Q: The target is a methyl-accepting chemotaxis transducer/sensory box protein from Pseudomonas syringae group genomosp. 2, possibly just one domain of it.

Target sequence: MDLHSLMAAIDRSQAMIEFDLEGNILRANTNFLDCVGYRLDEVQGRHHRMFCTPEHASSVEYATFWEKLGKGAFDEGQYKRLGKNGREIWLQATYNPVFDEQGNPFKVVKFATDVTQQRKTNAEYEGKVAAIDRSFAEHHRVRPERPRAQRQRKLPQGAGLSSG

Starting minibinder: MTIIELIEKIKDIGFSLPSYERLFNAAVRHFLKVIDASVEEEGKSREEVLERFEEFLRSLLEAMER

The two are predicted to dock like this:
């Protein structure tokens, strides 16, 4: 399997940025640059902290995050980040250390997707549902005892990967 | 071909280095996390992610079969 073919498929389908083990930016693809609103010459050679609030960037949690990545740990989640001119964005992202032939990490590859609009839409739907529930409760109805189901998702088996 | 069938064919062909397989697995996991971030009532956004996921798998499989 050709690495260039894998990277080309990833590059077309995802926003991608690469760092050294200390968080300095090595390169970023067009999808990532468009997401954060910067040109390549504005980010290359700078540090990942440029995408964070000053408070987070100076925190122990942030230093620990990069220390763990530099030792080969993986991380994933949704992160509040800052694009150009301080624009707030939410990124679903994974941070993936890359290892050399000796098993040592030497860079970190991040895949990211802007989920800002999805989070706003979800909050609007949740707000409308909550408003409807409050209206029904004002008619003296007892709230259902069933707690909101927490959706736990692992790699779907079959049905979850097909569009329906 | 379904997404599951595409993943199975890619895994059947396999990767020549563990680092390539690790990157493939990370890309798959990322798509799944983005899908999980979408509420099912937002079908258009979820369908767009599924289309990108399928296109990623198809283009990779085509390259592997050459």
């Amino acid at each position: 399997m050709d690495l260039h073919s894998l990277m080309a498929a990833i590059d077309r389908s995802q926003a991608m940025i690469e760092f050294d083990l200390e968080g300095n930016i090595l390169r970023a693809n067009t999808n990532f640059l468009d997401c954060v609103g910067y040109r390549l010459d504005e980010v290359q050679g700078r540090h990942h902290r440029m995408f964070c609030t000053p408070e987070h960037a100076s925190s122990v949690e942030y230093a620990t995050f990069w220390e763990k990545l530099g030792k080969g740990a993986f991380d994933e989640g949704q992160y509040k980040r800052l694009g150009k001119n301080g624009r707030e964005i939410w990124l679903q992202a994974t941070y993936n250390p890359v290892f050399d032939e000796q098993g040592n990490p030497f860079k970190v590859v991040k895949f990211a997707t802007d989920v800002t609009q999805q989070r706003k839409t979800n909050a609007e739907y949740e707000g409308k549902v909550a408003a409807i529930d409050r209206s029904f409760a004002e008619h003296h109805r007892v709230r259902p005892e069933r707690p909101r189901a927490q959706r736990q998702r692992k790699l779907p088996q079959g049905a979850g990967l097909s569009s329906g | 071909m379904t997404i599951i069938e595409l993943i199975e064919k890619i895994k059947d062909i396999g990767f020549s280095l563990p680092s390539y397989e690790r990157l493939f697995n990370a890309a798959v996991r990322h798509f799944l996390k983005v899908i999980d971030a979408s509420v099912e009532e937002e079908g258009k956004s979820r369908e767009e992610v599924l289309e990108r996921f399928e296109e990623f798998l198809r283009s990779l499989l085509e390259a592997m079969e050459r």

All structures and binding effects here are computed predictions, not experimental findings.

The binder's F56, in helix 3, rests against the target's L6, A9 and I10. How does F56A change predicted affinity?

A: It probably leaves it about unchanged. The binder shifts, and alanine only grazes the target's A9, R12 and S13. New contacts elsewhere, including a backbone hydrogen bond from the binder's A27 to the target's Q14, may offset the missing ring. The starting design remains the baseline, the best so far.

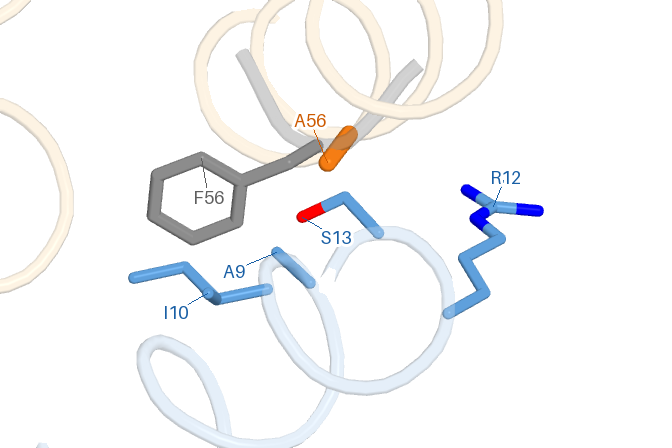
F56A beside target A9, I10, R12 and S13, with the old side chain gray, the new one orange and target residues blue. The close-ups each come from a single predicted structure, whose polar contacts are dashed; the text goes by what most predictions agree on, which may be fewer bonds.

Q: The binder's I7, in helix 1, has no steady target contact. Is I7Y a downgrade from the baseline?

A: No, a predicted upgrade, and it is carried forward. Tyrosine makes no steady contact either, so the effect is presumably indirect: the binder's A26, A27 and H30 gain contacts with the target's N96, Q14 and A93, respectively.

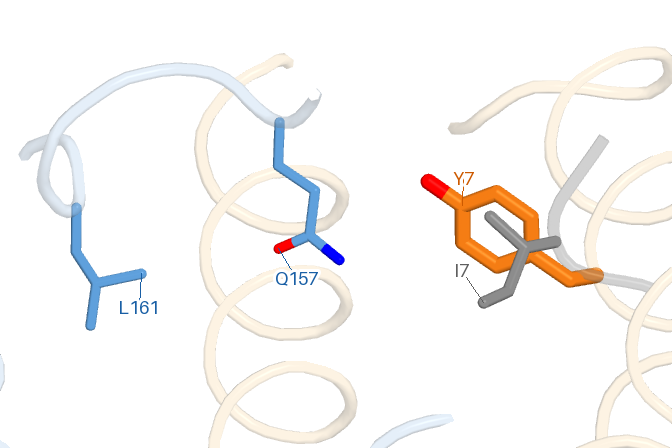
I7Y with target Q157 and L161.

Q: The binder's loop residue E40 lacks a steady contact, while L60 in helix 3 touches the target's M1 and L6. Is E40D with L60V an upgrade?

A: Yes, a predicted upgrade, and both join the baseline. D40 brushes the target's N122, and V60 keeps only M1. The binder's S59 and A63 now reach the target's A9 and M1. A smaller side chain may let helix 3 settle differently, but neither mutation can be credited alone.

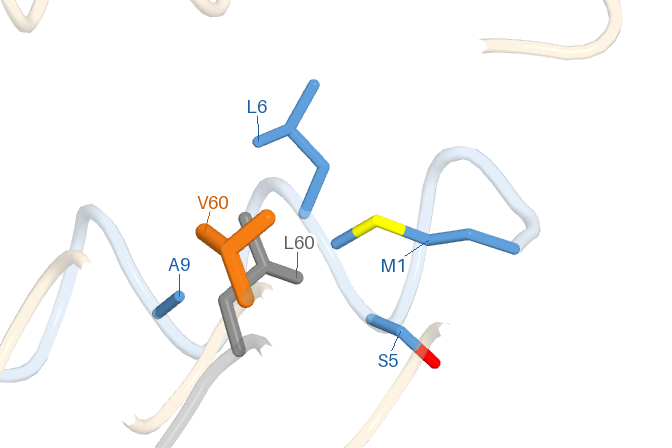
L60V with target M1, S5, L6 and A9.

Q: In binder helix 2, F24 lies against the target's L6 and D36 grazes its R153. Is F24R with D36E beneficial, detrimental or neutral?

A: Strongly detrimental in the model. R24 still touches L6, E36 holds nothing steadily, and the binder's A63 and M64 lose the target's M1. A charge beside leucine is a plausible cost, though the two mutations are not separated.

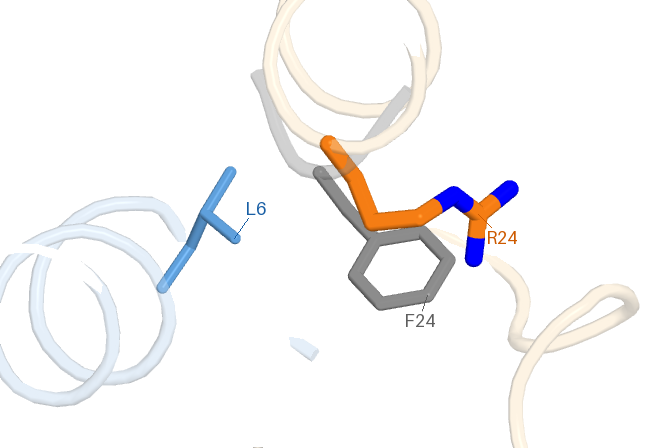
F24R with target L6.

Q: The binder's L32, in helix 2, has no steady target contact. What does L32Q do to affinity?

A: It probably raises it, and the mutant becomes the baseline. The pose shifts, but glutamine finds no steady partner, so the contacts do not explain the gain.

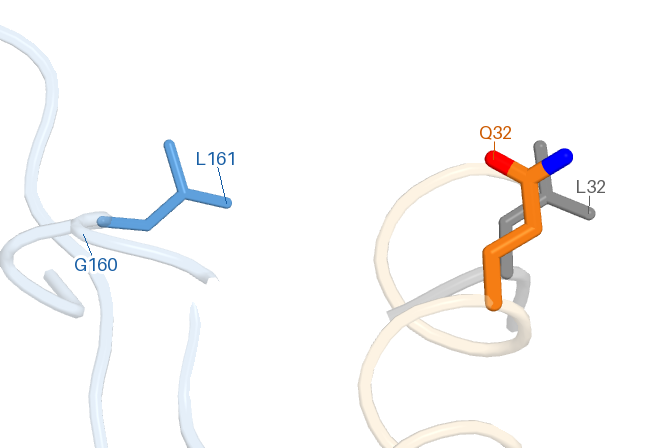
L32Q with target G160 and L161.

Q: The binder's F56 now sits against the target's A9 and I10. Should F56I count as a downgrade?

A: Yes, a large predicted one. Isoleucine touches the target's I10 and S13, the pose moves, and the binder's A27 loses its hydrogen bond to the target's Q14. Since alanine was tolerated on an earlier baseline, the trouble may be isoleucine's branched shape more than the lost ring.

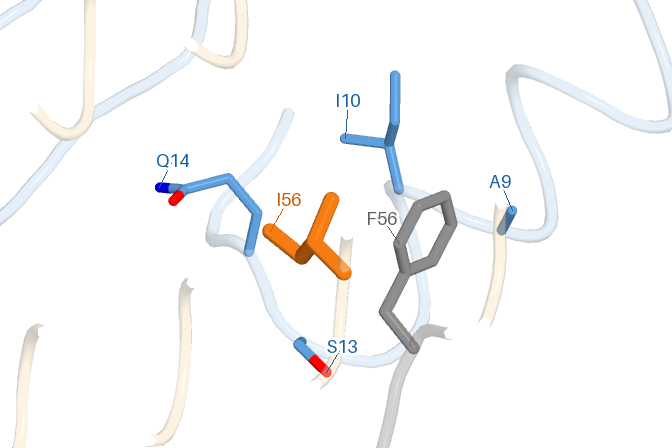
F56I with target A9, I10, S13 and Q14.

Q: The binder's R29, in helix 2, forms a salt bridge with the target's E76. Is R29Y an upgrade?

A: No, more of a sidegrade in the predictions, so R29 stays. Tyrosine hydrogen-bonds to E76 and lies against the target's F74 and T94, perhaps repaying the lost charge pair.

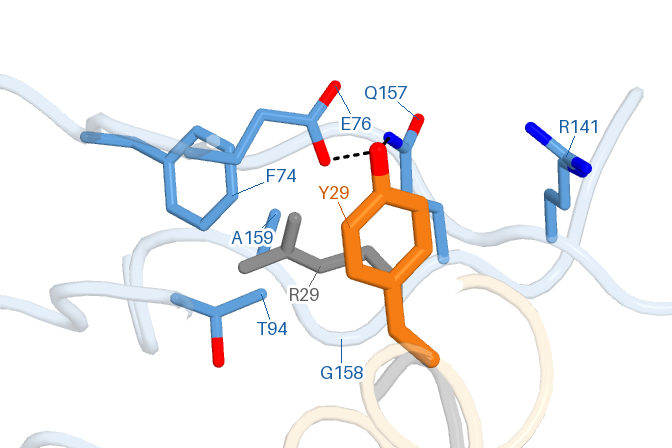
R29Y with target residues including F74, E76 and T94, the old binder overlaid on the new pose.

Q: In helix 2, the binder's A27 touches the target's F111 and hydrogen-bonds through its backbone to Q14, while binder F56 contacts target A9 and I10. Which label fits A27F with F56Y: beneficial, detrimental or neutral?

A: Detrimental, by a wide predicted margin. No reliable bound arrangement emerges. A ring may not fit where alanine sat, but F56Y could equally be responsible.

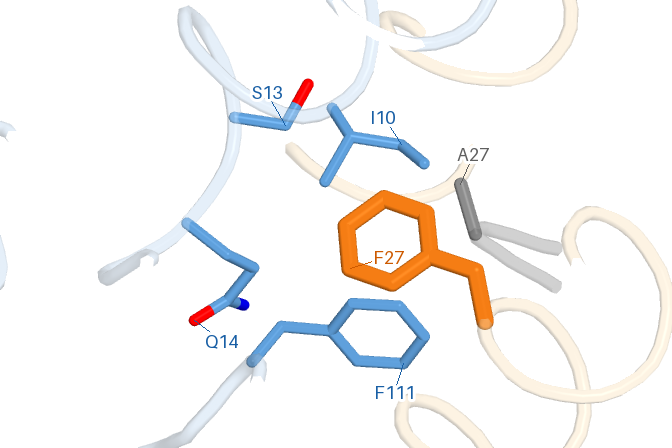
A27F with target I10, S13, Q14 and F111.

Q: The binder's R22, in helix 2, has no steady target partner. How does R22Y change affinity?

A: It probably leaves it much the same, and the baseline stands. Tyrosine reaches the target's F74 and P97 and hydrogen-bonds to the P97 backbone, yet these extra contacts bring no clear benefit.

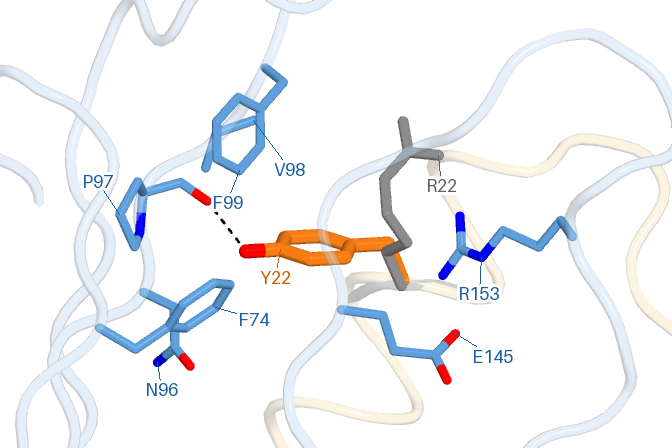
R22Y with target residues including F74 and P97, the old binder overlaid on the new pose.

Q: The binder's V34, in helix 2, nestles against the target's Q92 and T113. Is V34S a downgrade?

A: Yes, a predicted downgrade. Serine hydrogen-bonds to T113, but the pose shifts and the binder's R29 and K33 both lose their salt bridges to the target's E76. Valine's nonpolar bulk may help seat the helix on these strands.

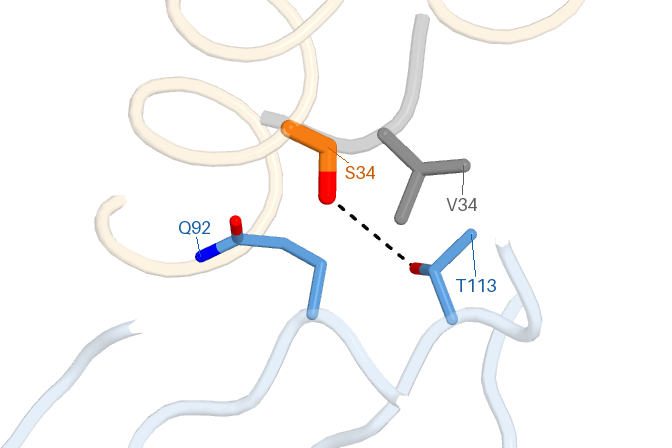
V34S with target Q92 and T113.

Q: The binder's H30, in helix 2, contacts the target's Q92, A93, T94, F111 and A112, and hydrogen-bonds to T94 and T113. Is H30L an upgrade?

A: No, a large predicted downgrade. Leucine keeps much of the packing and reaches the target's Q14, but its side chain cannot hydrogen-bond. Filling the space is apparently not enough.

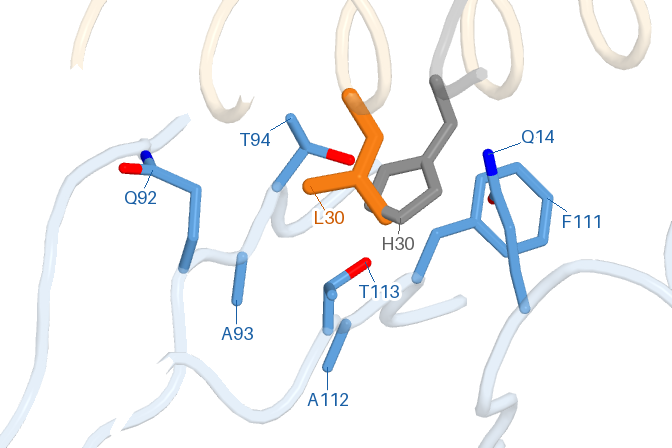
H30L with target Q14, Q92, A93, T94, F111, A112 and T113.

Q: The binder's loop residue D40 skims the target's T121 and N122. Is D40N beneficial, detrimental or neutral?

A: Detrimental, the model suggests. Asparagine hydrogen-bonds to N122 and touches the target's Y125, but the binder shifts and its H30 loses the target's T94. The local gain may come at the expense of a more valuable contact.

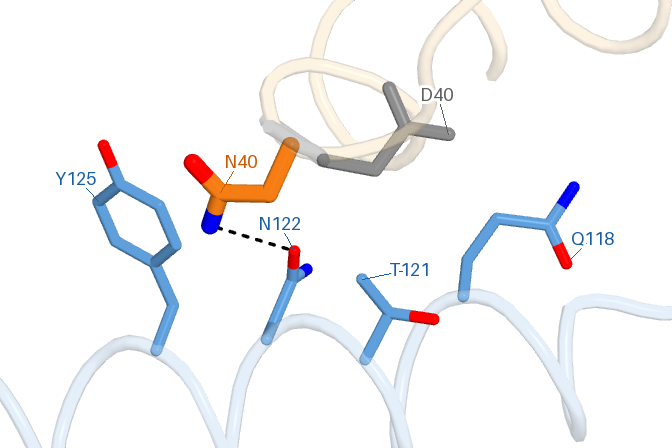
D40N with target Q118, T121, N122 and Y125.

Q: The binder's Y20, in helix 2, touches the target's D2 and L3. Its S59, in helix 3, touches target A9 and hydrogen-bonds to R12. How does Y20N with S59D affect affinity?

A: It probably changes little, so neither is kept. N20 hydrogen-bonds to the target's M1 backbone, and D59 forms a salt bridge with R12. These may balance the lost aromatic packing, though the individual effects are unknown.

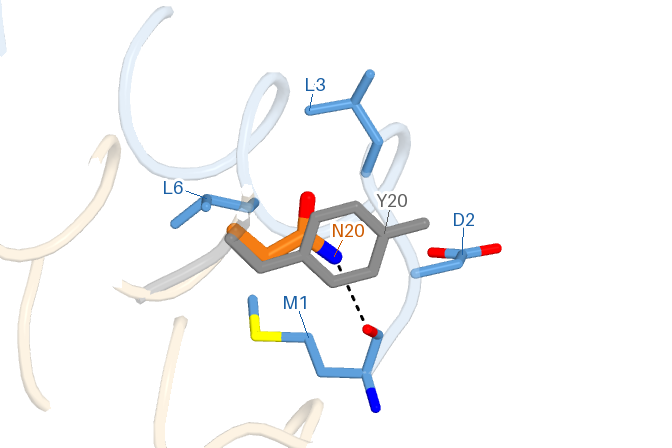
Y20N with target M1, D2, L3 and L6, the old binder overlaid on the new pose.

Q: Is H30A a downgrade, given the binder histidine's packing on the target's strands and its bonds to T94 and T113?

A: Yes, a large one in the predictions. Alanine retains only the target's F111. Both leucine and alanine lose the hydrogen bonds, suggesting that this site needs histidine's polar ring.

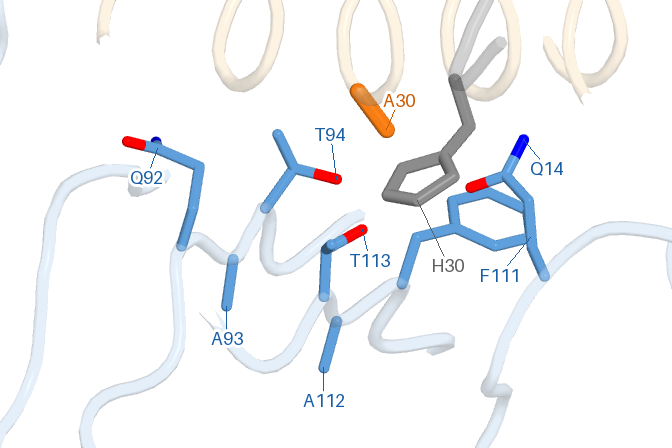
H30A with target Q14, Q92, A93, T94, F111, A112 and T113.

Q: The binder's loop residue E42 has no steady contact, and its S59 meets the target's A9 and R12. Is E42N with S59D an upgrade?

A: No, a predicted sidegrade, and the baseline holds. N42 finds no lasting partner, while D59 again pairs with R12. The salt bridge may be worth little more than serine's hydrogen bond.

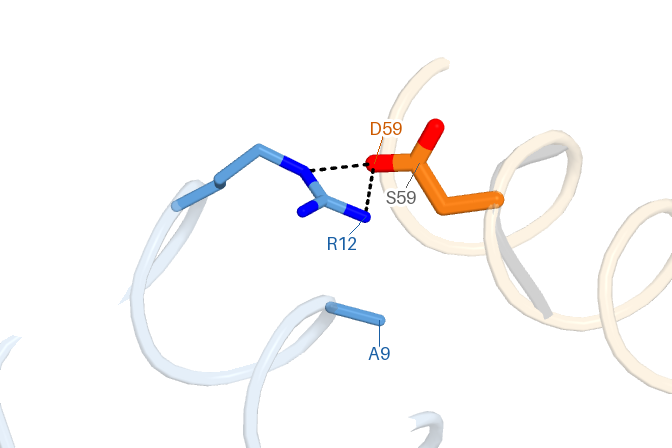
S59D with target A9 and R12, the old binder overlaid on the new pose.

Q: The binder's S38, in a loop, just brushes the target's Q118. Is S38N beneficial, detrimental or neutral?

A: Neutral in the model, so serine stays. Asparagine sits more fully against Q118, but the binder's E41 loses the target's Y125, possibly an even trade.

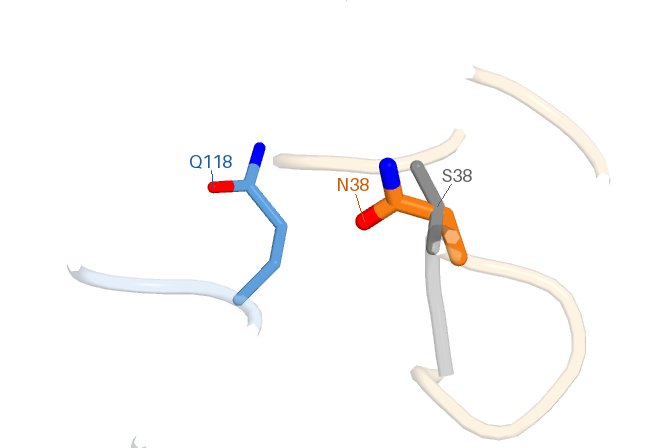
S38N with target Q118, the old binder overlaid on the new pose.

Q: The binder's A37, in helix 2, lightly touches the target's Q78, Q92, Q118 and N122. How does A37Y change affinity?

A: It probably lowers it. Tyrosine contacts the target's Q78, V115, Q118, R119 and N122, with a backbone hydrogen bond to N122. As with D40N, though, the binder's H30 loses the target's T94, so the ring may nudge helix 2 out of place.

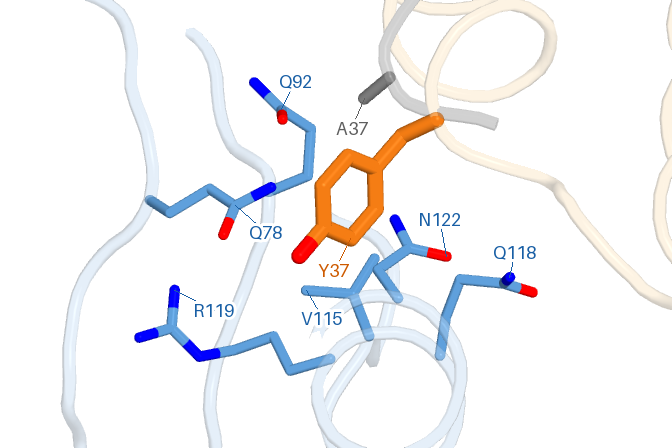
A37Y with target Q78, Q92, V115, Q118, R119 and N122.

Q: Which design is best overall?

A: The one carrying I7Y, L32Q, E40D and L60V. It is predicted to be far better than the start, with a confidently modelled interface.

Final sequence: MTIIELYEKIKDIGFSLPSYERLFNAAVRHFQKVIDASVDEEGKSREEVLERFEEFLRSVLEAMER

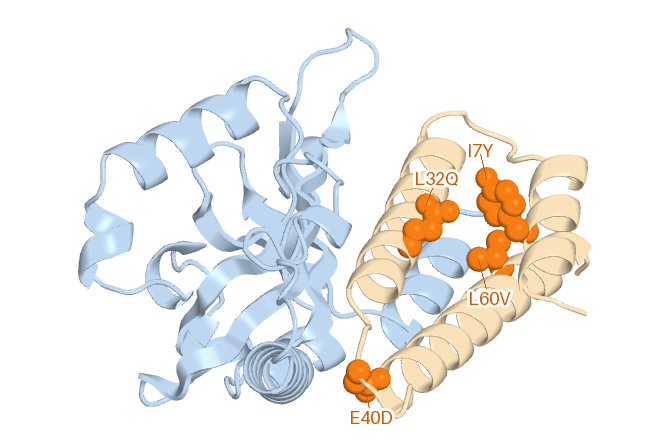
The final complex, with the target pale blue, the binder pale orange and the changed side chains as orange spheres.

Q: What does this target want from a binder?

A: The predictions favor histidine at binder position 30, packed on the target's strands and hydrogen-bonded to its T94 and T113. Around it, they favor nonpolar valine at 34, small alanine at 37 and probably at 27, and partners for the target's E76: lysine at 33, and arginine or tyrosine at 29.

The target's first helix and N-terminus meet mostly nonpolar binder residues, including F15, L23, F56, V60 and M64, while its R12 accepts serine or aspartate at binder position 59.

The predictions argue against replacing the binder's H30, against F56I, V34S, D40N and A37Y, and against the pairs F24R with D36E and A27F with F56Y. Extra peripheral contacts bring little, especially when H30 is disturbed, whereas binder positions with no steady contact, such as 7 and 32, can still improve predicted binding.